Designing a nanobody against a Tat pathway signal sequence protein

The starting design is a nanobody (VHH) modelled against strands of its target, an alphaproteobacterial protein annotated as a Tat (twin-arginine translocation) pathway signal sequence. All structures and binding outcomes here are computed, not measured.

Target sequence: MMPKFLTAMAVATVTTLGSSAAFAQDGGFGLELNNAREAENGCRMTYVARNGTGTDLSAISFEVAVFDAEDIVSRLLILEFGALTNGRTKVVQFDLADQPCEGISRLLVNSVSECSAAEGEAPDCMAVLNASSRTDIGFGL

Starting design: QLQLVESGGGLVQAGGSMRLSCAASRNIYFFYVGWHRQAPGKQRELVAKIFLDKTDYADSVKGRFTISRDNTKNTVYLQMNSLKVEDTAVYYCAARFEGSTRTYWGQGTQVTVSS

Computed backbone of the complex, before any changes:
Amino acid sequence: MMPKFLTAMAVATVTTLGSSAAFAQDGGFGLELNNAREAENGCRMTYVARNGTGTDLSAISFEVAVFDAEDIVSRLLILEFGALTNGRTKVVQFDLADQPCEGISRLLVNSVSECSAAEGEAPDCMAVLNASSRTDIGFGL
Amino acid sequence: QLQLVESGGGLVQAGGSMRLSCAASRNIYFFYVGWHRQAPGKQRELVAKIFLDKTDYADSVKGRFTISRDNTKNTVYLQMNSLKVEDTAVYYCAARFEGSTRTYWGQGTQVTVSS
Repeated sequence: MMPKFLTAMAVATVTTLGSSAAFAQDGGFGLELNNAREAENGCRMTYVARNGTGTDLSAISFEVAVFDAEDIVSRLLILEFGALTNGRTKVVQFDLADQPCEGISRLLVNSVSECSAAEGEAPDCMAVLNASSRTDIGFGL
Repeated sequence: QLQLVESGGGLVQAGGSMRLSCAASRNIYFFYVGWHRQAPGKQRELVAKIFLDKTDYADSVKGRFTISRDNTKNTVYLQMNSLKVEDTAVYYCAARFEGSTRTYWGQGTQVTVSS
């Protein structure tokens, strides 16, 4: 009895899924909404960015949409992180003028505004972006 | 990239009216947009600003000037009434996206108020 079916089954299922997921997660750009608190001028947001892309970035910034409590886009803003070398973490605070935190339902990274390498070719910063939140305000793509 | 083009300046007699236009190359609803002016030998000063339909004015122009916009034309206006000789200046349109350090400026338009 020839084992003709052994070769076809083992190959197709395993290699493609595992490789793709591991590569995307390991080589990513992490962007976390770490804190949101009421401040004198509006909602003060603290963002933590980690460059895990493997590339030293000379500039990295994102266009972010802000959704109000009724899930309507109330703002578009730019989060600028400037230069960020590979493996480094940077914290940025940004106050949303005249906007209380309780009036914000979620944030959305609408696009990459700038992604420039210090040397060579920049990565696809949107494709490797992982956005997350430690707050009651959602933060995603 | 955002381009701003001012128009509507010129010569007007004191007590007269004039409307300036600032045409933008794209939608500017979520931008802070302002009119600034610079008289000869003076520093540039903010005259009026608009953000999300909220407006603000310098004390020297309150009640005489009105900032407005037409989002369908990507245009911001400055209606100037009861003009005074001291309103003579180059008027500039400026726009800045919230959170950005970049301000976009127009070329300016001359307003001259004669007595």

Numbering runs sequentially along each chain, not by an antibody scheme, and residues belong to the binder unless marked as the target's. Phe30 in CDR1 rests on target Arg75 and Leu76, and Phe51 in CDR2 meets the same arginine. In CDR3, Phe97 lies against target Glu63, Leu76 and Ile78. Glu98 forms a salt bridge with target Arg75, touches target Leu77 and Phe94, and pairs backbone to backbone with target Ile78. Ser100 and Thr101 both hydrogen-bond to target Glu80.

1. What does F30L do to the starting design? Phe30 lays its ring on target Arg75 and Leu76. With leucine, predicted affinity falls sharply, and the start remains the running best. The variant cannot be placed reliably, which suggests that this patch needs a broad aromatic face.

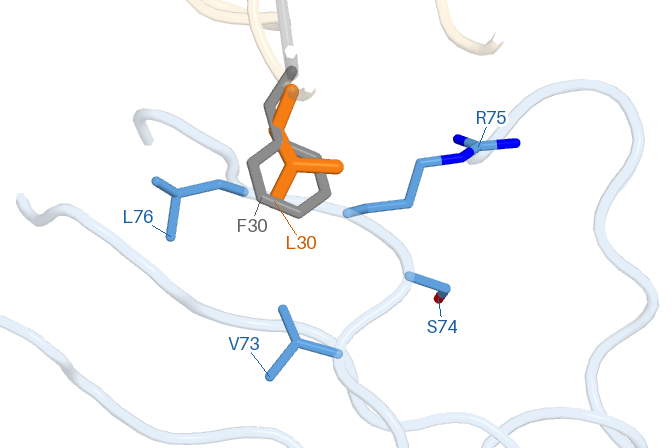
F30L beside target Val73, Ser74, Arg75 and Leu76, with the old side chain gray, the new one orange and target residues blue. Each close-up shows one of several predicted models, with close polar atoms joined by dashes; the text follows the consensus of the predictions, so the two can differ.

2. How does F97L fare? Phe97 contacts target Glu63, Leu76 and Ile78. Predicted affinity rises greatly, making this the running best. Leu97 keeps the hydrophobic contacts but leaves the glutamate. Phe30 now reaches target Val73, Lys54 forms a salt bridge with target Asp98, and Glu98 trades contact with target Leu77 for a hydrogen bond to the backbone of target Ala97. Removing the rigid ring may let the loops settle more comfortably.

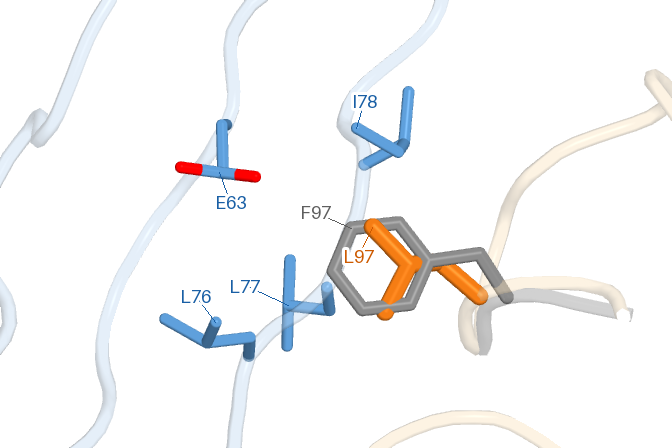
F97L beside target Glu63, Leu76, Leu77 and Ile78.

3. Does I28V make a difference? Ile28, in CDR1, has no lasting contact with the target. Predicted affinity holds about level, so the substitution is not kept. Val28 also stays off the interface, probably explaining the indifference, although Glu98 loses its bond to target Ala97.

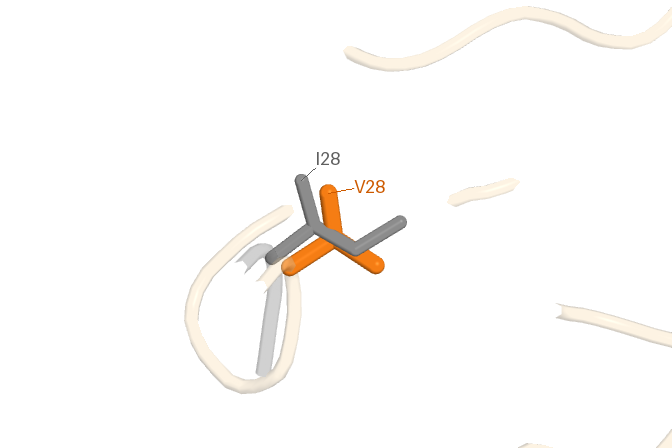
I28V, with no target residue near enough to draw.

4. What comes of G99I+T101V in CDR3? Gly99 only grazes target Ile78, Glu80 and Phe94, while Thr101 holds target Glu80 through both backbone and side chain. The result is a steep fall in predicted affinity, and the pair is dropped. Ile99 meets target Leu77 and Phe94, but Val101 loses the hydrogen bonds, and the Lys54 salt bridge goes as Arg26 gains one with target Glu63. Valine's lack of a hydroxyl is a plausible cause, though either substitution could contribute.

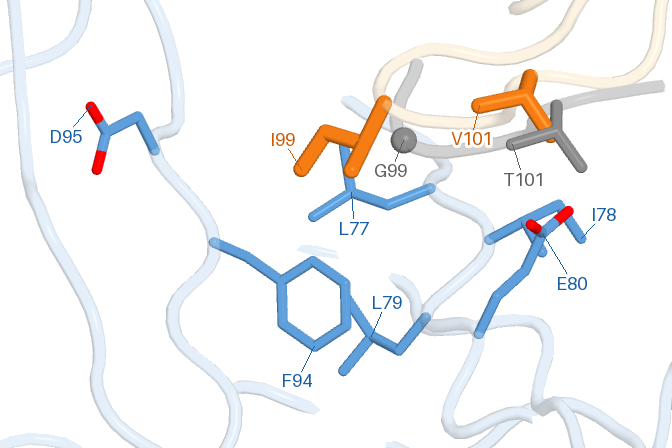
G99I+T101V near target Leu77, Ile78, Glu80 and Phe94.

5. What about G99P+S100G? Gly99 skims the surface, while Ser100 touches target Ile78 and hydrogen-bonds to target Glu80. Predicted affinity falls far below the running best, and no dependable binding arrangement emerges. Stiffening one position while loosening the next and removing its hydroxyl may distort the loop.

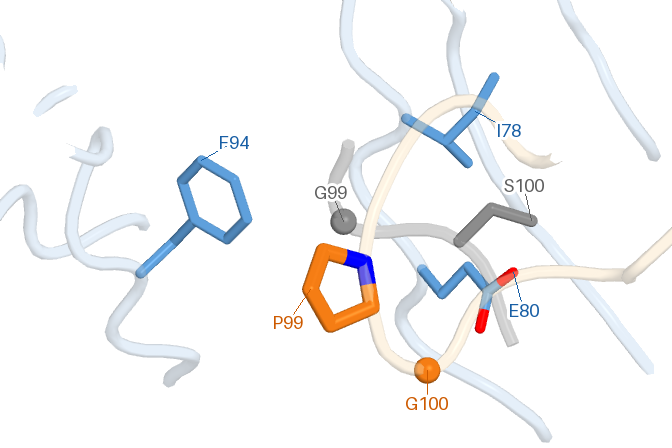
G99P+S100G laid onto the earlier design's pose, near target Ile78, Glu80 and Phe94.

6. How does the design respond to T103E? Thr103 sits late in CDR3 without a stable target partner. Predicted affinity is essentially unchanged, and the running best stands. Glu103 finds no partner either, so its charge probably lies too far away to matter.

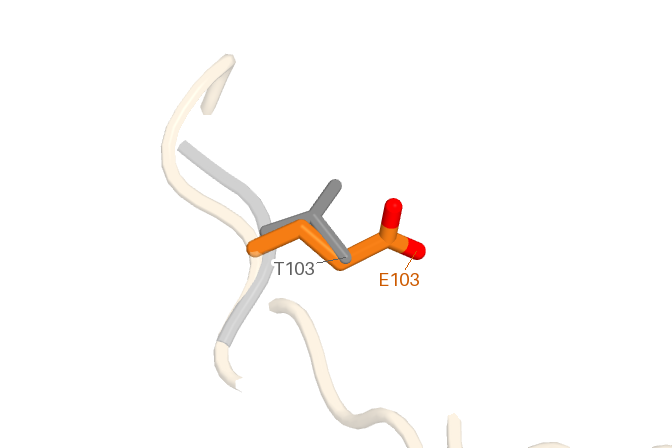
T103E, with no target residue within drawing range.

7. What happens with two tyrosines, F30Y+G99Y? Phe30 covers target Val73 through Leu76, and Gly99 makes only glancing contact. Predicted affinity falls heavily, so neither is kept. Tyr30 adds a hydrogen bond to the backbone of target Val73. Tyr99 lies on target Leu77 and Phe94 and bonds to the backbone of target Asp95 and Leu96. However, Glu98 lets go of target Phe94 and Ala97, and Ser100 loses its bond to target Glu80. The ring at 99 may gain its contacts at its neighbours' expense.

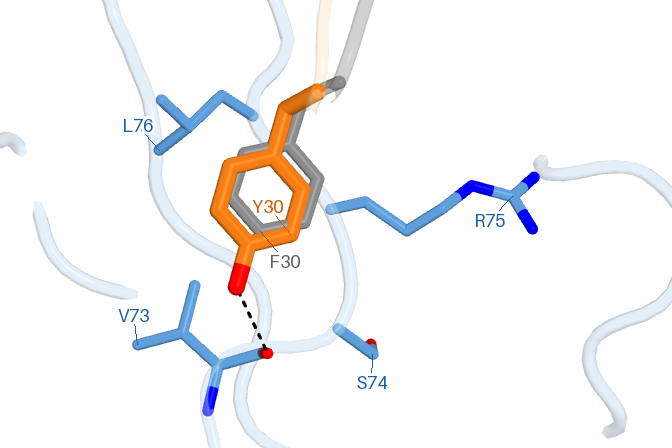
F30Y beside target Val73, Ser74, Arg75 and Leu76.

8. Where does F51Y+G99E lead? Phe51 leans on target Arg75, while Gly99 hardly engages the target. A large fall in predicted affinity rules the pair out. Tyr51 only brushes the arginine, Glu99 finds no firm partner, and the Lys54 salt bridge is lost, though Arg26 gains one with target Glu63. Both the loosened ring contact and a new negative charge near target Glu80 and Asp95 could be responsible.

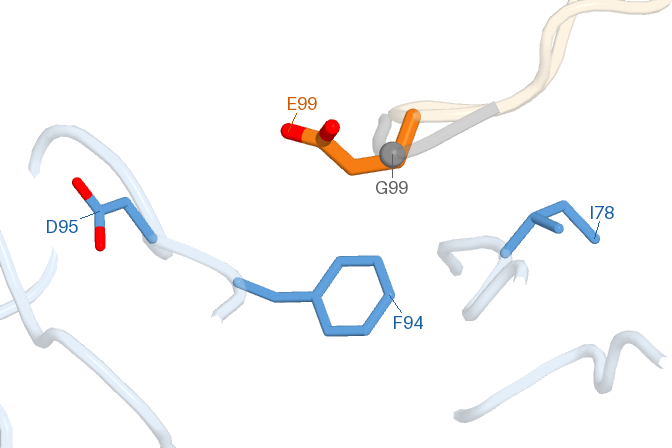
G99E near target Ile78, Phe94 and Asp95.

9. What if R96S+L97R moves an arginine one place along CDR3? Arg96 has no steady partner on the target, and Leu97 touches target Leu76 and Ile78. Predicted affinity rises, and both substitutions join the running best. Ser96 stays off the interface. Arg97 forms a salt bridge with target Glu63, bonds to the backbone of target Leu76 and still lies against target Ile78. Its long stem and charged tip probably suit this hydrophobic patch edged by an acid, though the effect of Ser96 is not separated.

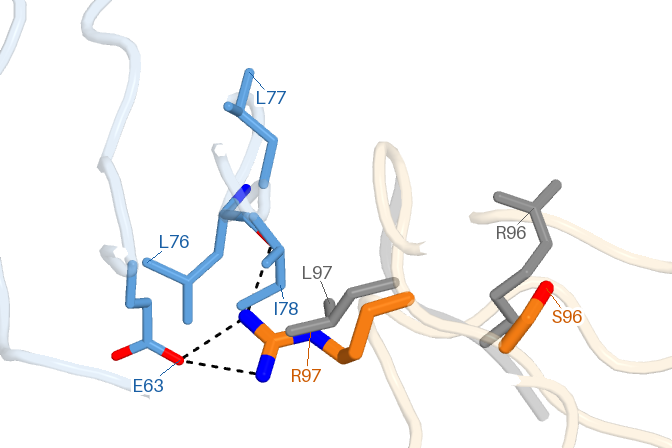
R96S+L97R near target Glu63, Leu76, Leu77 and Ile78.

10. How does F51P+R97K compare? Phe51 contacts target Arg75, and Arg97 engages target Glu63, Leu76 and Ile78. Here predicted affinity falls, and the running best stays. Lys97 keeps the salt bridge but not the hydrogen bond to the target backbone, while Pro51 loses touch with the target. Either loss could account for the fall.

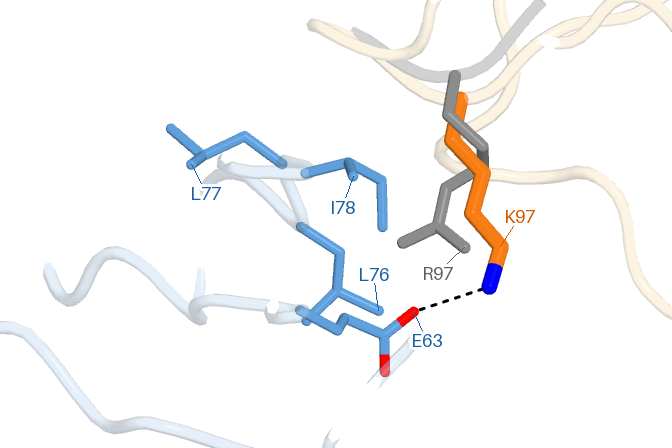
R97K beside target Glu63, Leu76, Leu77 and Ile78.

11. What do two arginines, G99R+T101R, bring? Gly99 lies loosely by target Phe94, and Thr101 hydrogen-bonds to target Glu80. Predicted affinity scarcely moves, and the pair is not adopted. Arg101 keeps the backbone bond and forms a salt bridge with that glutamate. Arg99 gains contact with target Phe94 as Glu98 loses it, so the design seems to exchange interactions of similar worth.

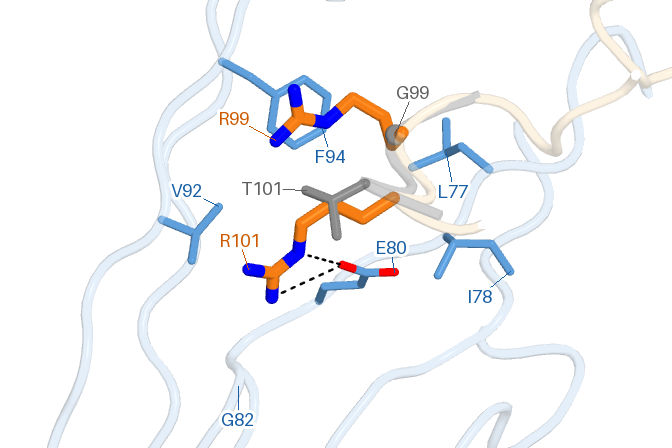
G99R+T101R near target Leu77, Ile78, Glu80 and Phe94.

12. What is the effect of F51Y+S100F? Phe51 rests against target Arg75, and Ser100 against target Ile78, with a hydrogen bond to target Glu80. Predicted affinity falls, leaving the running best in place. Tyr51 again makes only faint contact, and Phe100 touches both of serine's partners without the hydrogen bond. Extra bulk may be a poor replacement for that bond, but the weaker contact at 51 could matter too.

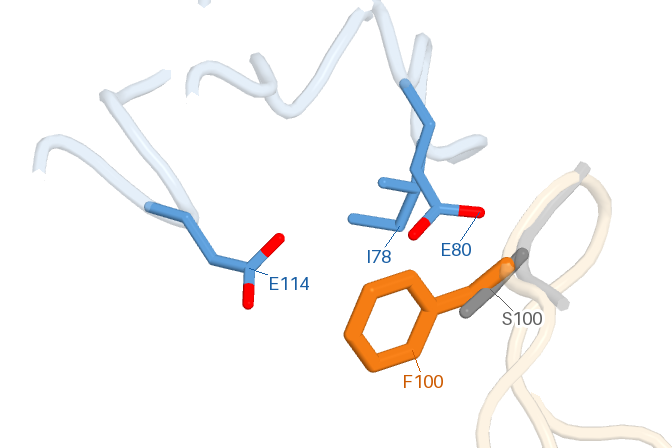
S100F beside target Ile78, Glu80 and Glu114.

13. Does F30Y+G99R shift the balance? Phe30 now spans target Ser74, Arg75 and Leu76, with Gly99 still at the margin. Predicted affinity stays about the same, so neither is carried forward. Tyr30 bonds to the backbone of target Val73, and Arg99 again takes over target Phe94 from Glu98. Tyrosine thus appears tolerable at 30, pointing to Tyr99 as the likelier problem in design 7, although the backgrounds differ.

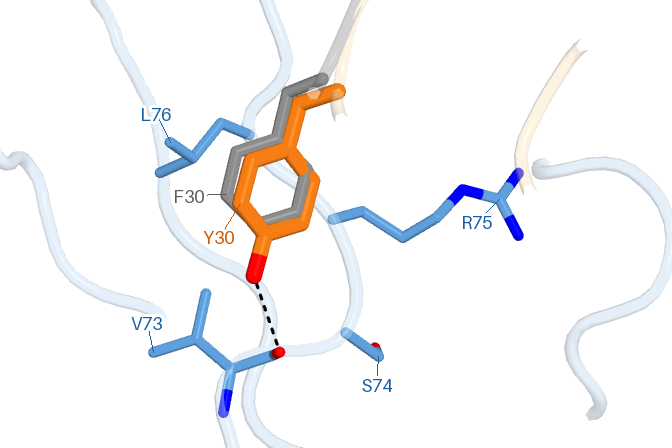
F30Y alongside target Val73, Ser74, Arg75 and Leu76.

14. What follows from E98W+G99E? Beside the lightly engaged Gly99, Glu98 forms a salt bridge with target Arg75, touches target Leu77 and Phe94, and pairs with the backbone of target Ile78. Predicted affinity falls drastically, and the design is set aside. It has no trustworthy modelled position on the target. Glu98 is probably an anchor that a glutamate next door cannot replace, though Glu99 may do harm itself.

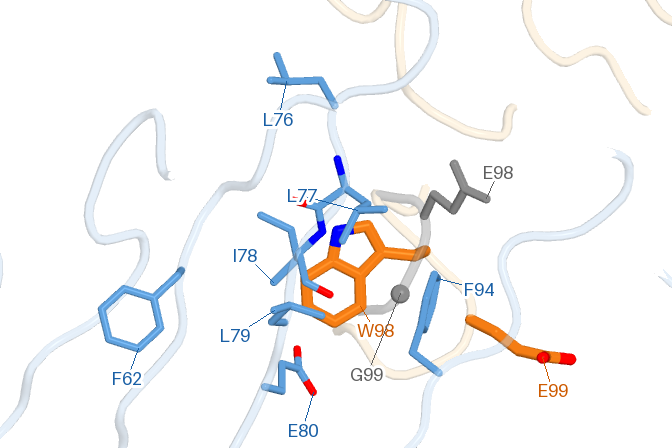
E98W+G99E laid onto the earlier design's pose, near target Leu77, Ile78, Glu80 and Phe94.

15. How does S100R+T101S turn out? Ser100 and Thr101 both hydrogen-bond to target Glu80. The pair brings a fall in predicted affinity and is not retained. Arg100 lies along target Ile78 and Glu80 and bonds to target Ser113, while Ser101 scarcely reaches the glutamate. The new bond apparently does not repay those lost to target Glu80.

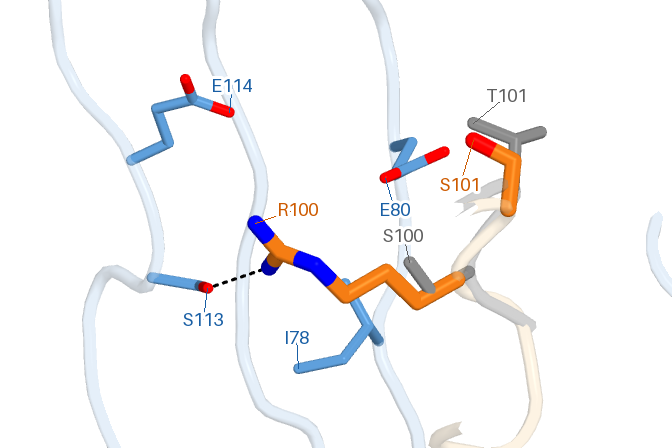
S100R+T101S near target Ile78, Glu80, Ser113 and Glu114.

16. And what of S100R+R102P? Ser100 touches target Ile78 and bonds to target Glu80, which Arg102 merely brushes. Predicted affinity falls a long way, and the running best is unchanged. No convincing complex is predicted. Proline may bend CDR3 out of shape, compounding the loss of the serine.

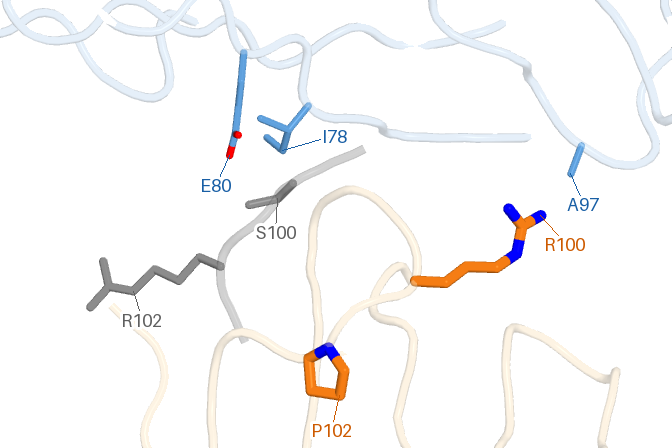
S100R+R102P laid onto the earlier design's pose, near target Ile78, Glu80 and Ala97.

17. What do two acids, F31D+T103E, change? Neither Phe31 in CDR1 nor Thr103 has a lasting target contact. Predicted affinity rises, and this becomes the running best. Both new residues stay off the interface, and the only gain is between Arg97 and target Leu77, so the contacts do not readily explain the result. T103E alone is neutral in design 6, which hints at Asp31, but that test uses an earlier background.

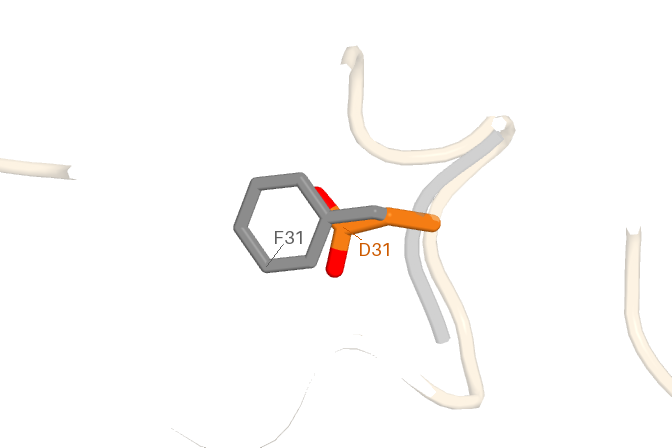
F31D, with no target residue close enough to show.

Design 17 is the best overall. It carries F31D+R96S+F97R+T103E relative to the start, with far higher predicted affinity and a confidently modelled interface.

Final design: QLQLVESGGGLVQAGGSMRLSCAASRNIYFDYVGWHRQAPGKQRELVAKIFLDKTDYADSVKGRFTISRDNTKNTVYLQMNSLKVEDTAVYYCAASREGSTREYWGQGTQVTVSS

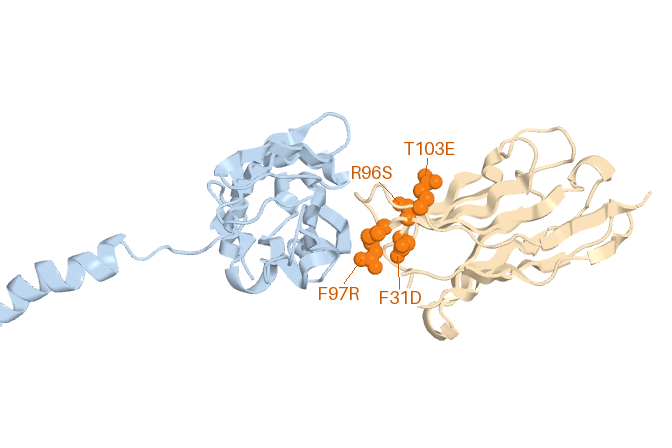
The whole final complex, with the target pale blue, the binder pale orange and side chains that differ from the start as orange spheres.

The predictions favor a binder whose CDR3 lies along the target strand around Leu76 to Ile78 and satisfies the charges nearby. Position 97 does best as arginine, tested alongside Ser96, reaching across the hydrophobic residues to target Glu63. Leucine there is also much preferred to phenylalanine. Glutamate suits 98, opposite target Arg75, while the small hydroxyl-bearing Ser100 and Thr101 hold target Glu80. Outside CDR3, the favored designs keep an aromatic ring at 30, phenylalanine at 51 against target Arg75, and Lys54 opposite target Asp98. The acidic pair at 31 and 103 helps predicted affinity for reasons that remain unclear.

The predictions argue against leucine at 30 and, on evidence from paired substitutions, against proline at 51, 99 or 102, replacing Glu98, or giving up hydrogen bonds to target Glu80. Glycine is sufficient at 99: arginine is tolerated, but every other replacement tried there appears in a design with much lower predicted affinity, even when it adds contacts.